# Side-chain requirements of a nanobody against a Bacteroidales MPN domain-containing protein

The starting design was a 126-residue nanobody that lay across helices, strands and loops of its target, an MPN domain-containing protein from Bacteroidales. All structures and binding outcomes described here were computed, and none was measured. Numbering is sequential along each chain and follows no antibody scheme.

Target sequence: MIVNEQEPHYAGKDATPMAPVRTVKEMDEDEQPREKAFSHGVSVLSVPELLAVILRTGIPGKPITEMMREMMRANDGRLHTLERRSRAEIMSIKGIGRTKAIQIEAVMELIRRYTAETASEDPVIRCSQDIFRVMQPRIGNLAHEEIWVLLLARNNRIIRMFRASQGGISASVFDIKVVMKEALVENASTLALCHNHPSGNLTSSRSDDDMTEKCATACRNLDIHMLDHLIITAQGYFSYRDRGLMP

Starting nanobody: QVQLQESGGGLVQAGGSLRLSCAASERISSFMVMGWFRQGPGKEREFAAAIFVSLGNTYYADSVKGRFTISRDNDKNTVYLQMNSLKPDDTAVYYCAAALEYHPRLISRLSGYDYWGQGTQVTVSS

In silico complex, binder last:
């Protein structure tokens, strides 16, 4: 009885049609956001690119980057809009099945929890940019000048923010007595001064310098630290402290 | 003159959800704080939630913490109150409020707010 033996041979391909597979180009495109993040950090990524890193892979004919761009366009380019979508609405985008929808929901839940953590902490000033971030929305686009005061605790937690200027026909009026009264009432350790220039001019005037000196002298006499004076416009700010101009 | 207009109130079964909206006649960045207060039948108006508009820090009454979420949309000049796991005790007129200054000691006080809406009714049935 003779058994025919053949050398092991790698059989030819199965004739059965295969499901579509991603191309090498599509797989490389799915990897691009992660490669960009390794090279330059995640902070340089767009929102669709961030989501592509997390969700990792697309489907045949639609790389994950394209899928995430499509999803963000369907949500007006805003995470806030995406956060309000139902699971069914998220899954309406081709390529987003149950797994990807849950991943998106998990990302949005992490954002919600992070926001709740941040929101339950008192706001803290660490640099001049923090003062700008807080005050620009309020005064950066005004057509008239307003003078504002931030009162801070020893750890630079914001304990009060108030307008110090009084309305007038010809100019805003700065009353140091009002400012120092409020600083003492709140037991402020630290004070920052802020005002806007409607013109967009980011240079200090003689009167701005005089105001800064007056406030700094009053703070020194009362053992309050004058942290800074910011001039704010719609597009940017001037910081006395950053420029080495604090008295 | 600043005007605040609430919407989204209505009748809901216990355990259900509602989202209230407060539209402002000005940019909400004109305010340091926006908040929600409520007045139940036979009760005084009480604090529910507030948001520090520029940075998004939030404040909640203990009675609603974990169930209610305040948020804002600067582009739509609107503040929202998402109310989940509603109870019959949440039945109240809900008022939107806005403050020009940041005074955290007054965040839960009526006196801390400069402008008020007319209110929207929320009724939670058992």
């Amino acid at each position: 009885m003779i058994v025919n033996e053949q050398e092991p041979h790698y059989a030819g391909k199965d004739a059965t049609p295969m499901a579509p597979v991603r191309t090498v180009k599509e797989m490389d495109e799915d990897e691009q956001p992660r490669e960009k993040a390794f090279s330059h950090g995640v902070s340089v990524l767009s929102v669709p690119e961030l989501l592509a890193v997390i969700l990792r892979t697309g489907i045949p004919g639609k790389p994950i980057t394209e899928m995430m761009r499509e999803m963000m366009r369907a949500n007006d380019g805003r995470l806030h809009t995406l956060e309000r979508r139902s699971r069914a609405e998220i899954m309406s985008i081709k390529g987003i099945g149950r797994t990807k929808a849950i991943q998106i929901e998990a990302v949005m839940e992490l954002i919600r929890r992070y926001t709740a953590e941040t929101a339950s902490e008192d706001p803290v000033i660490r640099c001049s940019q923090d003062i700008f971030r807080v005050m620009q929305p309020r005064i950066g686009n005004l057509a008239h000048e307003e003078i504002w005061v931030l009162l801070l605790a020893r750890n630079n937690r914001i304990i009060r923010m108030f307008r110090a200027s009084q309305g007038g026909i010809s100019a805003s009026v700065f009353d140091i007595k009002v400012v120092m009264k409020e600083a003492l009432v709140e037991n402020a350790s630290t004070l920052a001064l802020c005002h806007n220039h409607p013109s967009g001019n980011l240079t200090s005037s003689r009167s701005d310098d005089d105001m800064t000196e007056k406030c700094a002298t009053a703070c020194r006499n009362l053992d309050i630290h004058m942290l800074d004076h910011l001039i704010i416009t719609a597009q940017g700010y001037f910081s006395y402290r950053d420029r080495g101009l604090m008295p | 003159q600043v005007q605040l207009q609430e919407s989204g109130g209505g009748l809901v079964q216990a355990g259900g959800s509602l989202r209230l909206s407060c539209a402002a006649s000005e940019r909400i960045s004109s305010f340091m704080v926006m908040g929600w207060f409520r007045q139940g039948p036979g009760k005084e108006r009480e604090f529910a939630a507030a948001i520090f508009v520029s940075l998004g820090n939030t404040y909640y009454a203990d009675s609603v913490k974990g169930r209610f979420t305040i948020s804002r949309d600067n582009d739509k000049n609107t503040v929202y109150l998402q109310m989940n796991s509603l109870k019959p005790d949440d039945t109240a007129v809900y008022y939107c409020a806005a403050a020009l200054e940041y005074h955290p000691r007054l965040i839960s006080r009526l006196s801390g707010y400069d402008y008020w809406g007319q209110g929207t009714q929320v009724t939670v049935s058992s």

The binder's CDR1 met target Pro137 and Arg138, with binder Met32 also reaching Met135, Trp148 and Met161. CDR2 covered the target's helical Arg133 and Val134 and the loop around Pro123. CDR3 ran along the target strand from Ile159 to Arg163 and extended to Glu186. Each candidate was made from the best design so far, the incumbent, and compared with it.

## 1. R105I

Binder Arg105, in CDR3, formed a salt bridge with target Glu186. The R105I variant was predicted to keep the incumbent's binding strength and was not adopted. Isoleucine made no stable contact, while binder Ser54 gained a hydrogen bond to the target's Val134 backbone. The salt bridge therefore appeared dispensable.

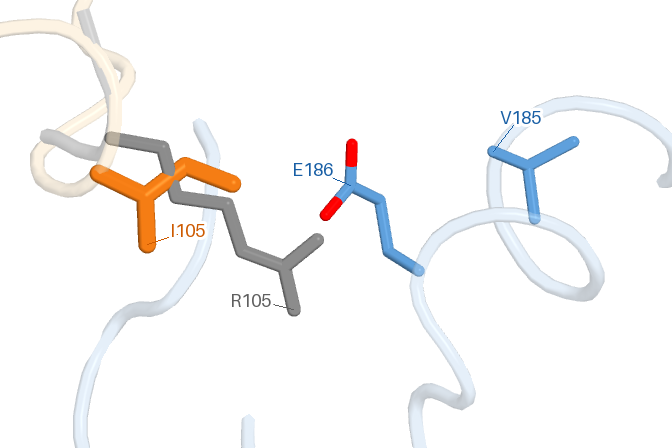
R105I beside target Val185 and Glu186, with the old side chain gray, the new one orange and target residues blue. Only one of the repeated predictions is pictured each time, with dashes for its possible hydrogen bonds; the discussion ignores those that don't recur across predictions.

## 2. Y102M

Binder Tyr102, in CDR3, rested against target Pro123, Ile158 and Met161 and shared a backbone hydrogen bond with Met161. Under Y102M, predicted binding was far worse, and no reliable pose emerged. Methionine is hydrophobic but flexible, and probably could not replace a broad, rigid ring.

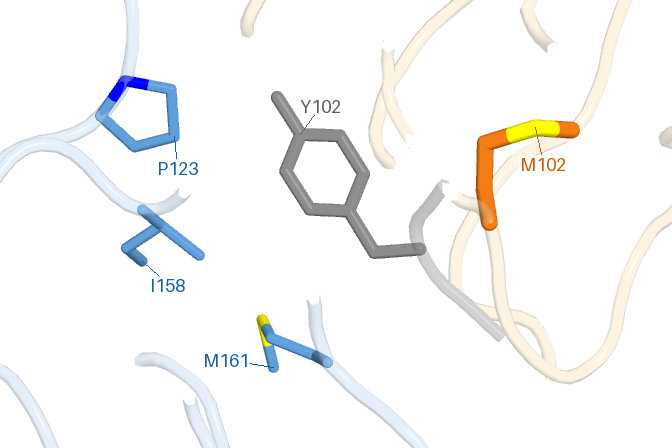
Y102M laid onto the earlier design's pose, with target Pro123, Ile158 and Met161.

## 3. Y102F

Y102F removed only the hydroxyl from the same tyrosine between target Pro123, Ile158 and Met161. The change increased predicted affinity, and this candidate became the incumbent. Phenylalanine preserved the tyrosine's contacts, and binder Pro104 now touched target Asp122. The largely nonpolar site probably favored the ring without a polar group to accommodate.

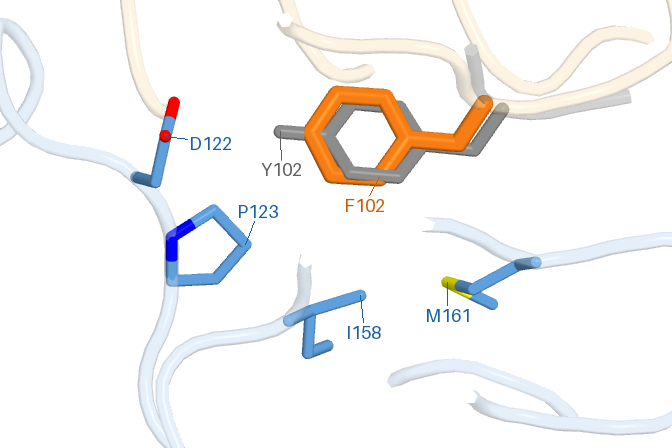
Y102F with target Asp122, Pro123, Ile158 and Met161.

## 4. L100E

Binder Leu100, in CDR3, only grazed target Arg138 and Trp148. L100E proved a neutral mutation for modelled binding and was set aside. Glutamate remained just as peripheral, and binder Thr58 lost contact with target Ala119. Although arginines lay nearby, the new charge found no partner.

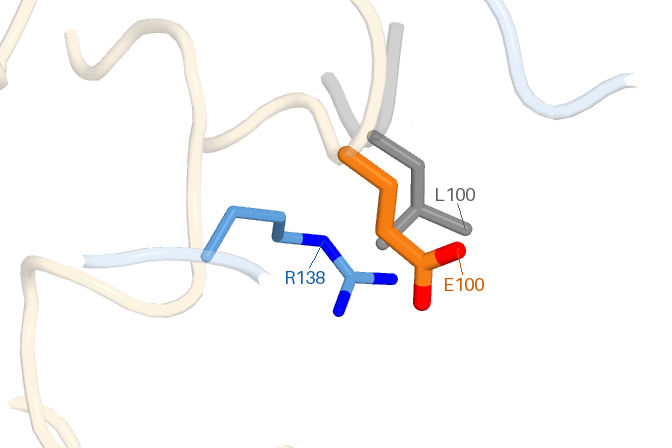
L100E near target Arg138.

## 5. F102V

F102V replaced the binder ring that lay against target Pro123, Ile158 and Met161. Predicted binding of the mutant was greatly diminished, and it could not be placed on the target with confidence. Valine was presumably too short to span those residues.

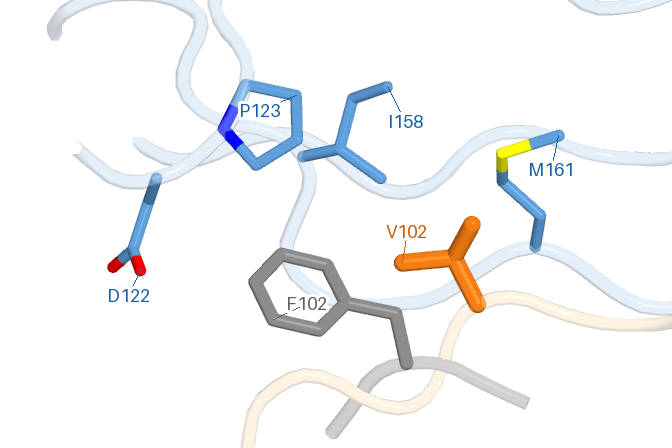
F102V with target Asp122, Pro123, Ile158 and Met161.

## 6. L55M

Binder Leu55, in CDR2, leaned on target Arg133 and Val134. The L55M interaction was computed to be about as strong as the incumbent's, which stayed in place. Methionine touched the same residues, suggesting that this helical surface accepted either nonpolar shape.

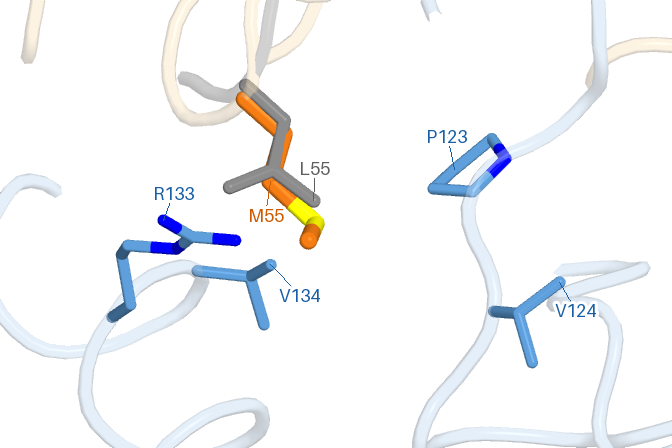
L55M with target Pro123, Val124, Arg133 and Val134.

## 7. G56D

Binder Gly56, in CDR2, made marginal contact with target Ala119. Under G56D, predicted binding was essentially unaffected, and the incumbent stood. Aspartate had no lasting target contact, though binder Ser54 gained a hydrogen bond to the target's Val134 backbone. The position seemed too peripheral for the charge to matter.

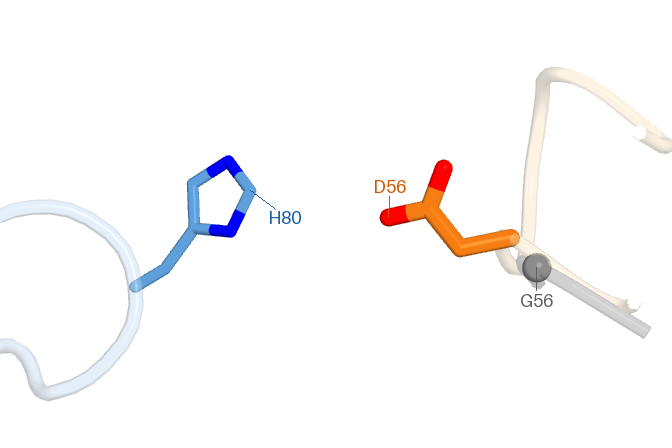
G56D with target His80.

## 8. S30D+F102L

Binder Ser30, in CDR1, hydrogen-bonded through its backbone to target Arg138, while Phe102 covered target Pro123, Ile158 and Met161. Together, S30D+F102L sharply decreased predicted affinity and left no dependable pose. Losing the ring was a plausible cause, given the methionine and valine results, but the effect of Asp30 could not be separated.

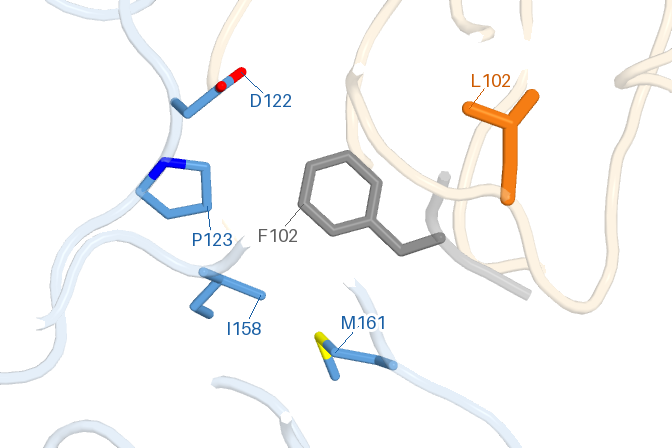
F102L laid onto the earlier design's pose, with target Asp122, Pro123, Ile158 and Met161.

## 9. L100W

L100W put a large aromatic group where the binder's leucine had brushed target Arg138 and Trp148. It was a downgrade to predicted binding and was discarded. Tryptophan did pack against Arg138, while binder Thr58 lost target Ala119. That loss had also accompanied the neutral L100E, so the contacts did not explain the decline; the ring may have been too bulky.

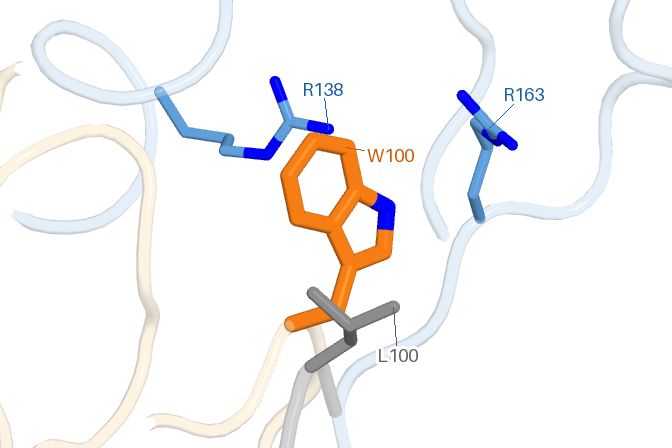
L100W with target Arg138 and Arg163.

## 10. S54A+L100E

Binder Ser54, in CDR2, sat against target Val134, and Leu100 lay at the margin of target Arg138 and Trp148. In the S54A+L100E mutant, predicted binding was enhanced, making it the incumbent. Ala54 kept the Val134 contact and Glu100 formed a salt bridge with target Arg163, although binder Thr58 again lost target Ala119.

Because L100E alone had been neutral, the gain seemed to need Ala54, whose methyl group suits a nonpolar valine. S54A was never tested alone, however, so the two mutations may have worked together.

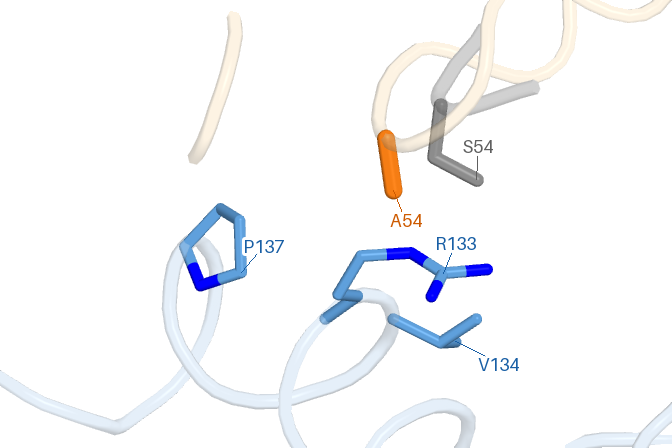
S54A with target Arg133, Val134 and Pro137.

## 11. E101I+F102L

Binder Glu101, in CDR3, packed against target Trp148 and Phe162, formed a salt bridge with Arg160 and hydrogen-bonded to the Arg163 backbone. Its neighbor Phe102 covered target Pro123, Ile158 and Met161. The E101I+F102L variant lost much of the incumbent's predicted strength and yielded no trustworthy pose. Removal of the carboxylate, the ring or both could have been responsible.

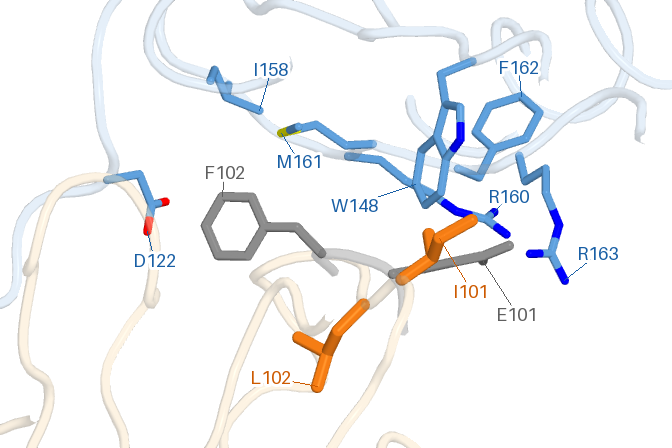
E101I+F102L laid onto the earlier design's pose, with target Asp122, Trp148, Ile158 and Arg160 through Arg163.

## 12. F52I

Binder Phe52, in CDR2, bridged target Pro123, Val134 and Met161. Under F52I, modelled binding was much worse. Isoleucine retained only Pro123, and the binder's Asn57 and His103 lost contacts with target Pro123 and Glu186, respectively. New contacts, including one from framework Arg19 to target Arg84, suggested that the nanobody had shifted. The smaller side chain apparently could not reach across the patch.

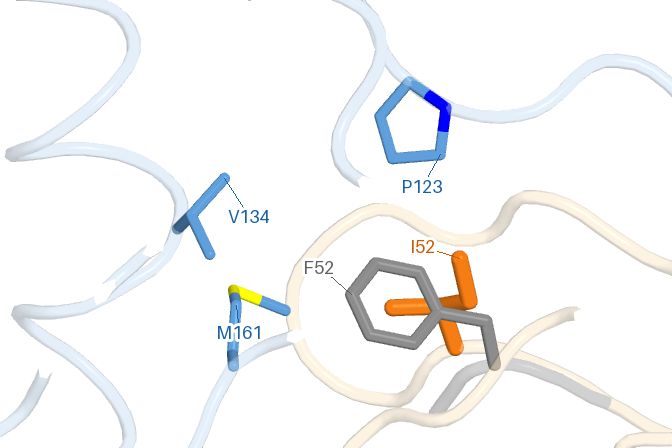
F52I with target Pro123, Val134 and Met161.

## 13. Y59N

In the incumbent, Tyr59 of CDR2 hydrogen-bonded to target Asp122. The Y59N change decreased predicted affinity and was not kept. Asparagine made no persistent contact, and binder Pro104 also lost touch with Asp122. An amide can donate a hydrogen bond, but this one probably lacked tyrosine's reach.

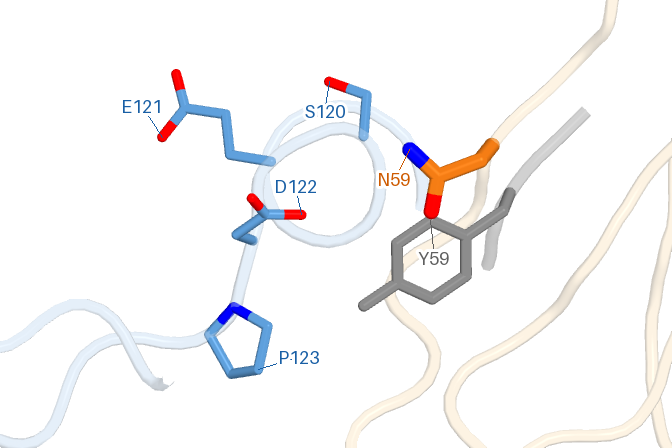
Y59N beside target Ser120, Glu121, Asp122 and Pro123.

## 14. F102I

F102I placed a branched aliphatic side chain where the binder's ring had met target Pro123, Ile158 and Met161. It amounted to a large downgrade in predicted binding, with no credible pose. As with methionine and valine, hydrophobicity alone seemed insufficient without a flat aromatic face.

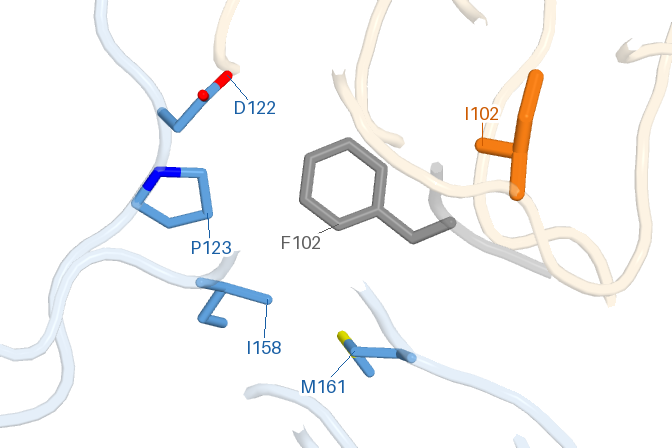
F102I laid onto the earlier design's pose, with target Asp122, Pro123, Ile158 and Met161.

## 15. E101K

E101K reversed the charge of the binder glutamate that engaged target Trp148, Arg160, Phe162 and the Arg163 backbone. The mutant's predicted binding was severely diminished. Lysine merely skimmed target Met161, and binder Glu100 lost its salt bridge with Arg163. Repulsion from the two target arginines probably compounded the loss of glutamate's bonds.

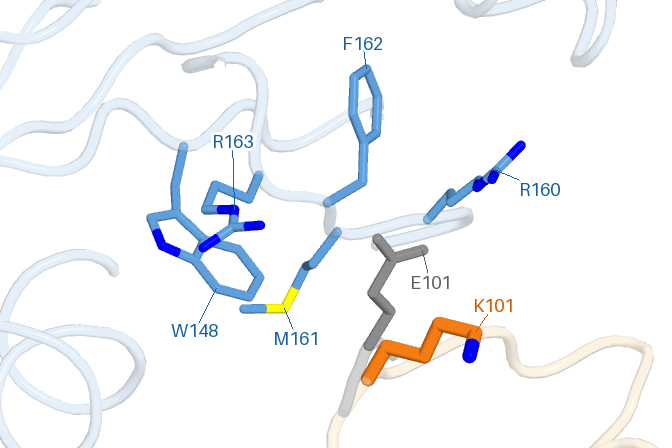
E101K with target Trp148, Arg160, Met161, Phe162 and Arg163.

## 16. P104R

Binder Pro104, in CDR3, touched target Asp122 and Ile159. The P104R variant gained predicted strength over the incumbent and replaced it. Arginine kept both contacts and added a salt bridge with Asp122 and a backbone hydrogen bond with Ile159. Unlike proline, it has a backbone NH to offer a strand.

These bonds apparently outweighed the nearby positive charge of target Arg157 and the loss of the hydrogen bond from binder His103 to target Glu186. Binder Phe102 also exchanged its contact with target Pro123 for one with Ile159.

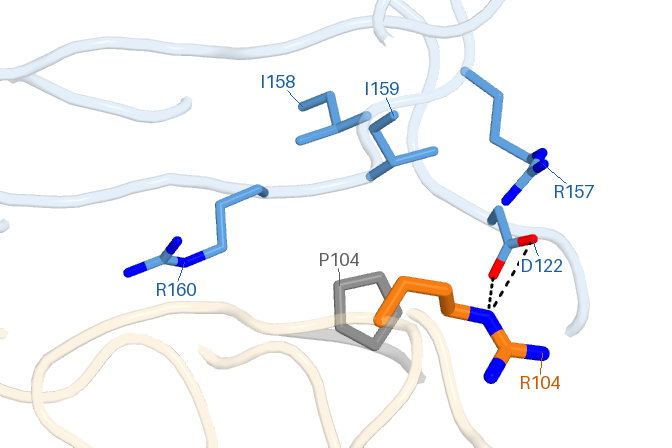
P104R with target Asp122, Arg157, Ile158, Ile159 and Arg160.

## The resulting design and the target's preferences

The best design carried S54A+L100E+Y102F+P104R. Its predicted binding was far better than that of the starting nanobody, and its interface was modelled with confidence.

Final nanobody: QVQLQESGGGLVQAGGSLRLSCAASERISSFMVMGWFRQGPGKEREFAAAIFVALGNTYYADSVKGRFTISRDNDKNTVYLQMNSLKPDDTAVYYCAAAEEFHRRLISRLSGYDYWGQGTQVTVSS

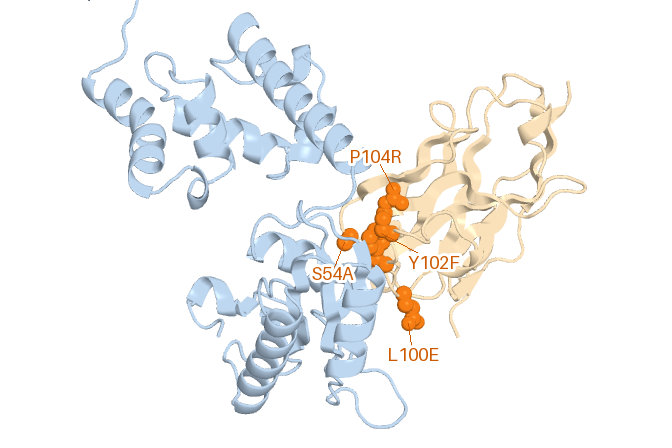
The whole final complex, with the target pale blue, the binder pale orange and side chains that differ from the start as orange spheres.

The predictions favored two aromatic anchors around target Met161: binder Phe52, reaching to Pro123 and Val134, and Phe102, lying along Ile158 to Met161. Polar contacts flanked this core. Binder Glu101 paired with target Arg160, while target Asp122 was best served by long side chains, the hydrogen-bonding Tyr59 and the positive Arg104. Binder residues 102 and 104 also bonded backbone to backbone with the target strand.

A small nonpolar Ala54 against target Val134 was favored together with an acidic Glu100 near target Arg163. Binder positions 55, 56 and 105 tolerated the one substitution tried at each, and the CDR1 contacts persisted without being tested in isolation. The predictions argued against aliphatic replacements for either anchor, a positive charge at 101, a short side chain at 59 and tryptophan's bulk at 100.